The binder covers a mixed patch of its target. On one side are exposed strand edges and an acidic loop with aromatic residues in it. On the other is a greasy helical surface, with a proline-rich stretch beside it. The target is a DUF4249 domain-containing protein from Bacteroidota, and the binder is a 65-residue minibinder. Every structure and ranking below was computed from models of the interface; nothing was measured at the bench.

Target sequence: MKKIYLRRYLWVVLIAVGLCSCVDPYEFDFEKDGKHLVVEGFLNDNQAAPDTIQIYYSNYSNEFAQILDADVVKASIIVEETKQEIPLKILASGRLIPFPDFKLNPNYAYRLAFELKTGDKYQSTPEKINTTPPILNVKKQFNLQSVLSNDGKTYTSATELYVDFQDDPTANNFYLWRYTHYEKLAFCKTCNNSVLDYKTQSCVTAPRGLNKAYYDYPCESACYAILHNSKVMIQDDRASQGKLIKEKLVAQIPFYNDYGCLVNLEQISVSLEVYKFYQLVRQLTQGTGGLADTPPSAIVGNIQNVSNPDEKVVGYFGVANVQKYSFWIDRSDAVGPMALILGHSIVEEPSNPPTRPPSAGCVPSANRTPIQPKGWQQ

Starting binder sequence: MFSRIDLDDLNLKIDDDDDDDSSFKPLKASVYKEKDGDDDKTYLVIAVPNRDDGRYRLLILKLKK

In the starting model, the binder's fourth strand did most of the work. Its R55 formed a salt bridge with target E40 and hydrogen bonds to T52, while R57 bonded to target Q54. Y56 reached target V232, V281 and T285, and I60 sat against H36 and V314. At the end of the chain, K62 and K64 paired with target E31 and D29, and L61 and L63 lay against F30. Elsewhere, binder D53 held target R95, and Y32 rested on P296.

## Round 1: positions 30, 52 and 56

The swaps were S to E at position 30, D to N at position 52 and Y to P at position 56. The design ranked about the same as the start, which remained the current lead. Y56 had bonded through its side chain to the backbone of target S230 and touched V232, V281 and T285; P56 kept only V281. Meanwhile E30 gained a hydrogen bond to target Q283, and N52 kept its backbone bond to H228 while adding one to N367. The new polar contacts may have offset what the smaller proline gave up.

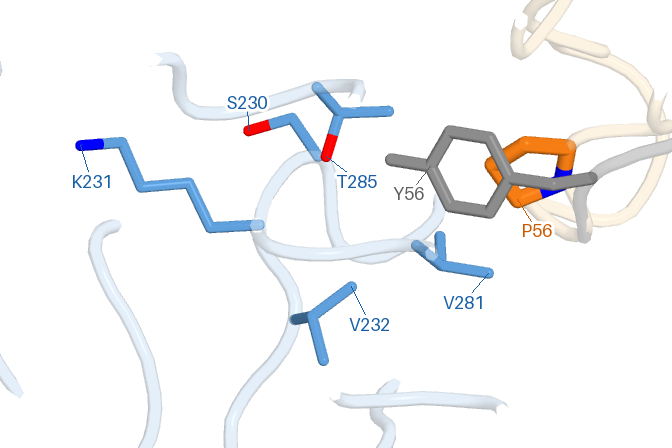
Close-up of Y to P at position 56, with the old side chain in gray, the new one in orange and target residues S230, K231, V232, V281 and T285 in blue. Throughout, dashed lines are the polar contacts of just the one model drawn; the text counts only contacts that most of the models share.

## Round 2: positions 24, 28 and 55

This round combined F to L at position 24, K to Y at position 28 and R to E at position 55. It ranked worse, so the start was kept. Positions 24 and 28 had made little contact before and made little after. R55, though, had held target E40 and T52, and E55 kept only a slight touch on Q54. The likely problem is charge, since a glutamate facing E40 replaces attraction with repulsion. The binder also shifted, and D53 lost its salt bridge with target R95, so the swap at 55 can't take all the blame.

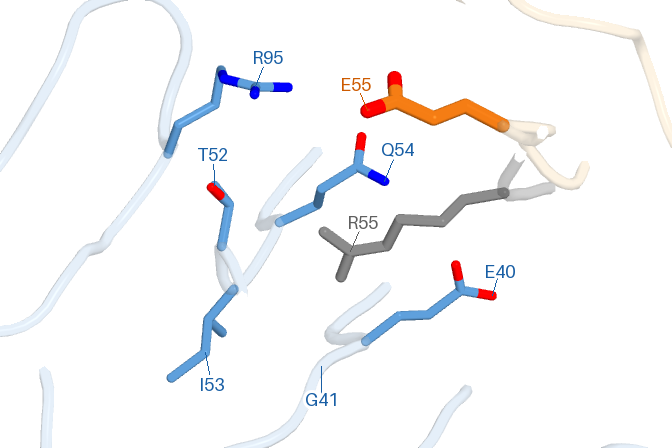
Close-up of R to E at position 55, with target residues E40, G41, T52, I53, Q54 and R95.

## Round 3: positions 53 and 60

Here D became Y at position 53 and I became T at position 60. The result ranked worse, and the current lead was unchanged. Y53 still reached target R95, but through a hydrogen bond instead of a salt bridge. T60 kept the strand's backbone bonds to H36 and S58 but lost the side-chain contact with H36 and V314. Threonine is smaller and more polar than isoleucine, which probably suited this greasy spot less. The pose moved too, and R55 lost its bond to the backbone of E40, so the two swaps can't be separated.

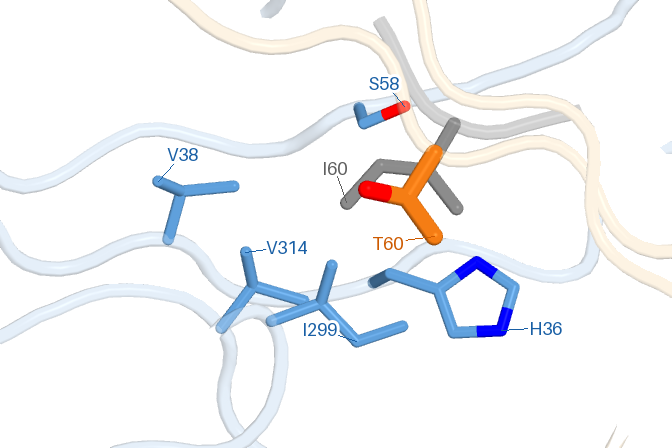
Close-up of I to T at position 60, with target residues H36, V38, S58, I299 and V314.

## Round 4: positions 27, 34 and 57

The swaps were L to V at position 27, E to Y at position 34 and R to Q at position 57. The design ranked about the same, and the start stayed in place. Q57 kept everything useful that R57 had done: the hydrogen bond to target Q54 and the contacts with Y56 and I67. It also removed a positive charge from near target R95, though the ranking showed no clear benefit. V27 settled against T285, and Y34 made only slight contact with I299 and K312.

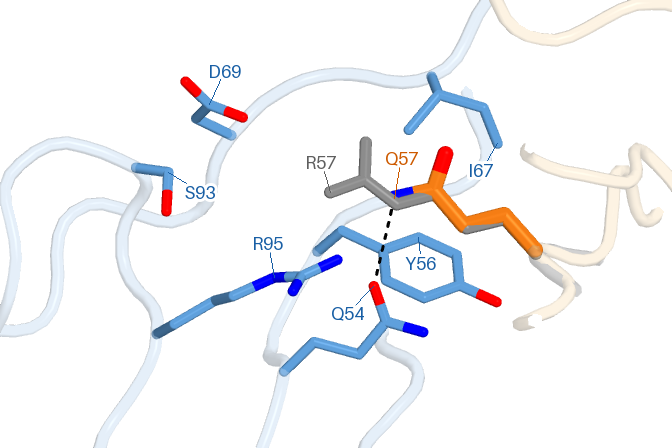
Close-up of R to Q at position 57, with target residues Q54, Y56, I67, D69, S93 and R95.

## Round 5: positions 2 and 56

F was changed to Q at position 2 and Y to W at position 56. The outcome was level with the current lead, which was not replaced. W56 lost the hydrogen bonds Y56 had made to target Q54 and S230, but spread over S230, K231, V232, Y278 and V281. The larger aromatic surface may have made up for the lost bonds. Q2 added only a faint touch on T288.

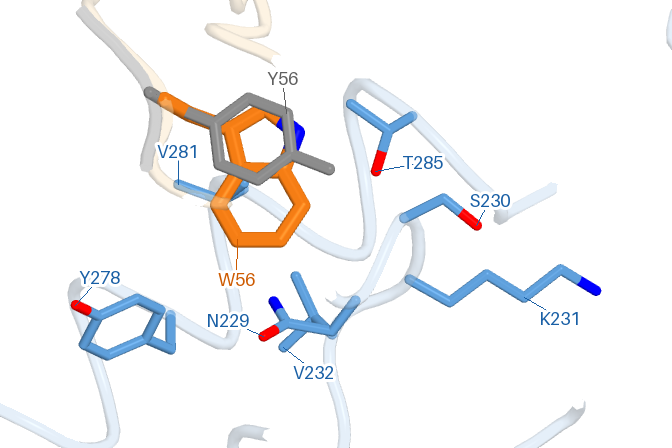
Close-up of Y to W at position 56, with target residues N229, S230, K231, V232, Y278, V281 and T285.

## Round 6: positions 59 and 60

Two neighbors on the fourth strand were swapped, L to T at position 59 and I to N at position 60. The design ranked far worse, and the start was retained. L59 had covered target A65, Q66 and I67, while I60 had covered H36 and V314. The model no longer placed the binder reliably, so the new contacts can't be read. Replacing two greasy side chains with polar ones in the middle of the interface is a plausible cause, but their shares can't be told apart.

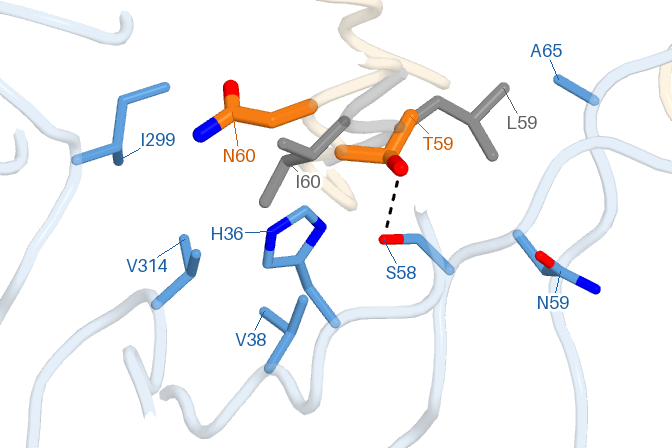
Close-up of I to N at position 60 and L to T at position 59, with target residues H36, V38, S58, N59, A65, I299 and V314.

## Round 7: positions 22 and 60

S became D at position 22, and I became V at position 60. This ranked about the same, leaving the current lead as it was. V60 kept the backbone bonds to target H36 and S58, stayed against H36 and V314, and also met I299. Valine is a little smaller than isoleucine but just as greasy, which probably explains why it was tolerated. Position 22 touched nothing steadily in either version.

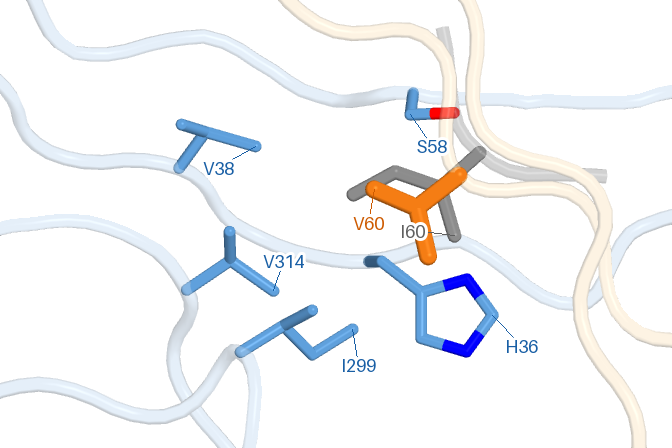
Close-up of I to V at position 60, with target residues H36, V38, S58, I299 and V314.

## Round 8: positions 44, 57 and 64

This round joined L to K at position 44, R to A at position 57 and K to E at position 64. It ranked far worse, and the start was carried on. L44 had rested on target F30, R57 had bonded to Q54, and K64 had formed a salt bridge with D29. Again the model gave no trustworthy placement. A glutamate at 64 would put a negative charge near target D29 and E31, which likely hurt, but the three swaps came together and none can be singled out.

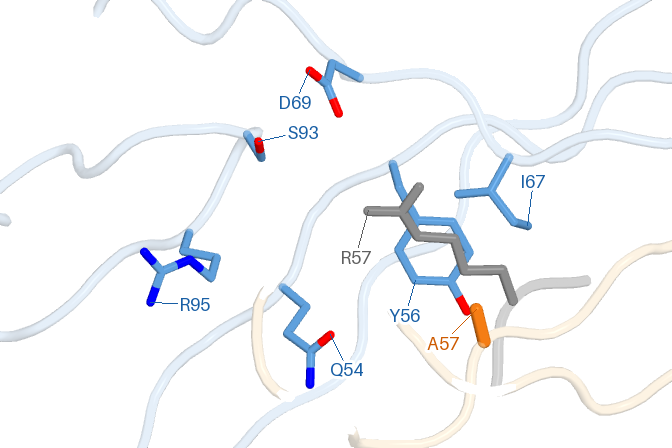
Close-up of R to A at position 57, with target residues Q54, Y56, I67, D69, S93 and R95.

## Round 9: positions 12, 27 and 32

The swaps were L to I at position 12, L to V at position 27 and Y to F at position 32. The design ranked about the same, so the lead did not change. Y32 had rested on target P296; F32 reached more widely, to L280, A292, T294, P295 and P296. I12 found F30, while V27 lost its slight touch on T285. The contacts don't explain why the wider reach of F32 brought no gain.

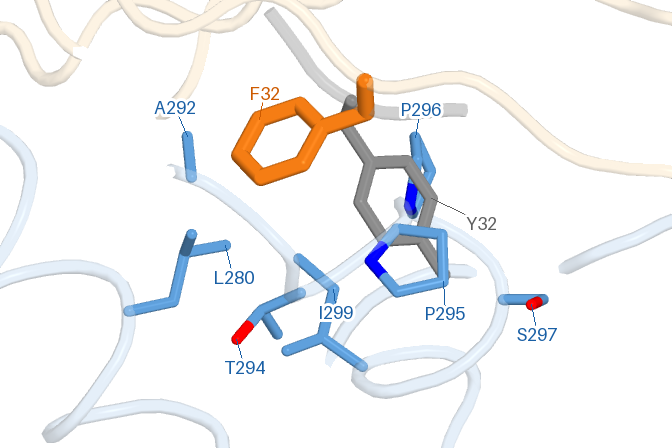
Close-up of Y to F at position 32, with target residues L280, A292, T294, P295, P296, S297 and I299.

## Round 10: positions 11, 22 and 32

N to M at position 11 and S to W at position 22 were tried with the same Y to F swap at position 32. Once more the ranking was about the same, and the start remained the lead. F32 touched target L280, T294 and P295, and M11 lay against F64. W22, despite its size, found no steady partner. As before, added greasy contact from F32 did not show up as a better rank.

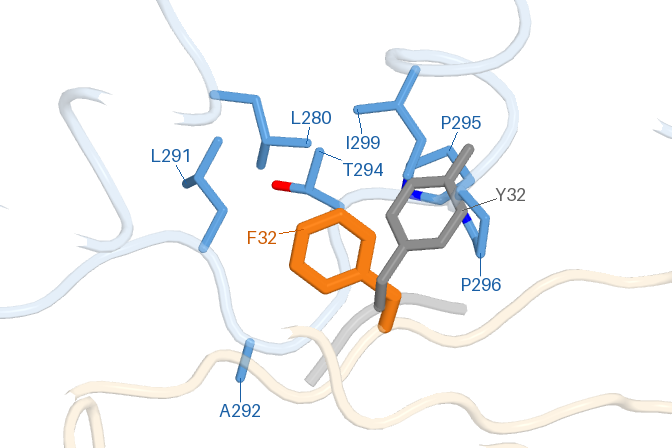
Close-up of Y to F at position 32, with target residues L280, L291, A292, T294, P295, P296 and I299.

## Round 11: positions 4, 7 and 15

R became V at position 4, L became V at position 7, and D became K at position 15. This design ranked better and became the current lead, so all three swaps were carried forward. V4 gave up R4's hydrogen bond to the backbone of target G287 and kept only light contacts there. K15, where D15 had touched nothing, lay along F64 and Q66 and paired backbone to backbone with A65. Those new contacts are the likeliest source of the gain, though the swaps were not tested apart.

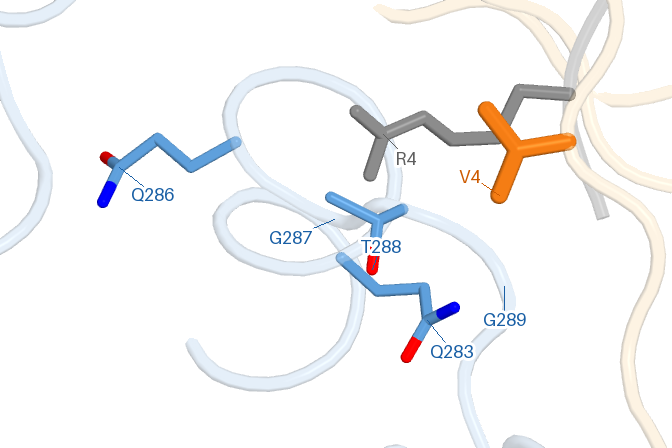
Close-up of R to V at position 4, with target residues Q283, Q286, G287, T288 and G289.

## Round 12: positions 10 and 20

Against the new lead, L was changed to I at position 10 and D to N at position 20. The design ranked about the same, and the round 11 design stayed in front. I10 sat on target F28 just as L10 had, a fair exchange between two greasy side chains of equal size. Position 20 had no steady contact either way.

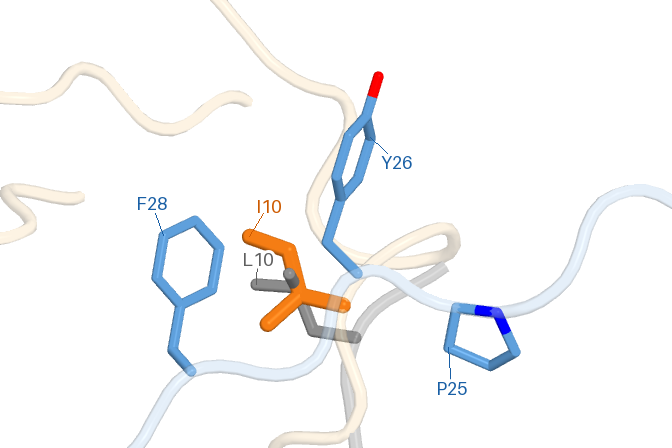
Close-up of L to I at position 10, with target residues P25, Y26 and F28.

## Round 13: positions 12 and 55

L to N at position 12 was paired with R to K at position 55. The pair ranked worse, and the round 11 design was kept. K55 held on to the backbone of target T52 but lost the salt bridge with E40, even though lysine carries the same charge as arginine. N12 gave up L12's contacts with F30 and Y60 for a slight touch on F64. Either loss could have contributed, and the pose shifted as well.

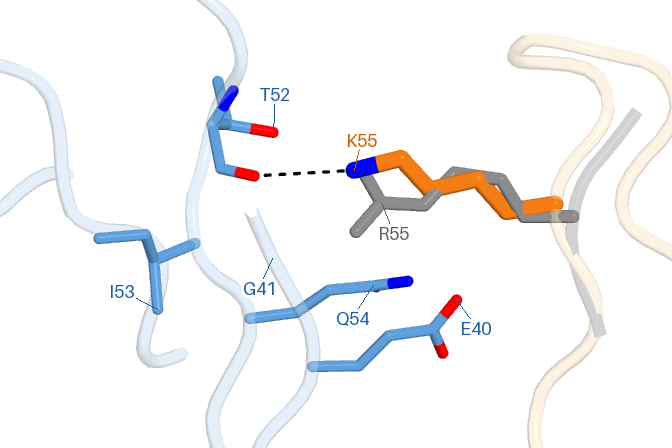
Close-up of R to K at position 55, with target residues E40, G41, T52, I53 and Q54.

## Round 14: positions 10 and 30

L to I at position 10 returned, now with S to L at position 30. This design ranked better and replaced the round 11 design as the lead. I10 again matched L10 on target F28. S30 had only grazed Q283 and L284, whereas L30 settled on P295, a greasy side chain meeting a greasy surface. Since the position 10 swap had changed little in round 12, L30 is the likelier contributor, though it was never tried alone.

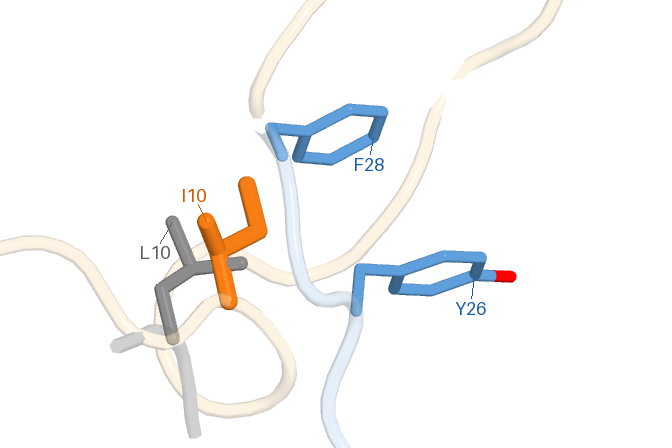
Close-up of L to I at position 10, with target residues Y26 and F28.

## The final design

The round 14 design was the best overall, and it ranked far better than the start. It carries V4, V7, I10, K15 and L30.

Final binder sequence: MFSVIDVDDINLKIKDDDDDDSSFKPLKALVYKEKDGDDDKTYLVIAVPNRDDGRYRLLILKLKK

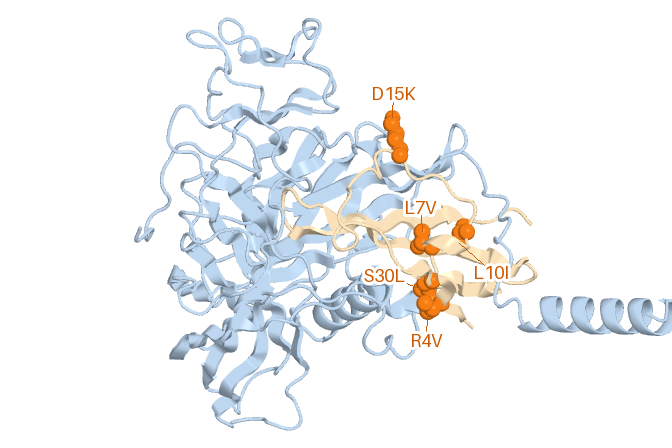
The whole final complex, with the target in pale blue, the binder in pale orange and the side chains that differ from the start as orange spheres.

## What this target wants from a binder

The predictions favor a fourth strand that keeps its pattern. Position 55 appears to want arginine, facing target E40 and T52: both glutamate and lysine ranked worse there, though each came with other swaps. Position 60 wants a greasy side chain against H36 and V314. Valine served as well as isoleucine, while the designs with threonine or asparagine fell behind. Position 57 accepted glutamine, which kept the bond to Q54; alanine appeared only in a failed combination, so its own effect is unknown. Position 56 was forgiving, with proline and tryptophan both holding level in their combinations.

Around the acidic loop, the models favor lysines at 62 and 64 facing E31 and D29, with greasy residues near F28 and F30. Position 10 took leucine or isoleucine equally. Lysine at 15, along F64 and Q66, and leucine at 30, on P295, came in with the two gains and are worth keeping, with the caution that neither was isolated. What to avoid, on this evidence, is negative charge facing E40 or D29, and polar side chains in the greasy center of the fourth strand.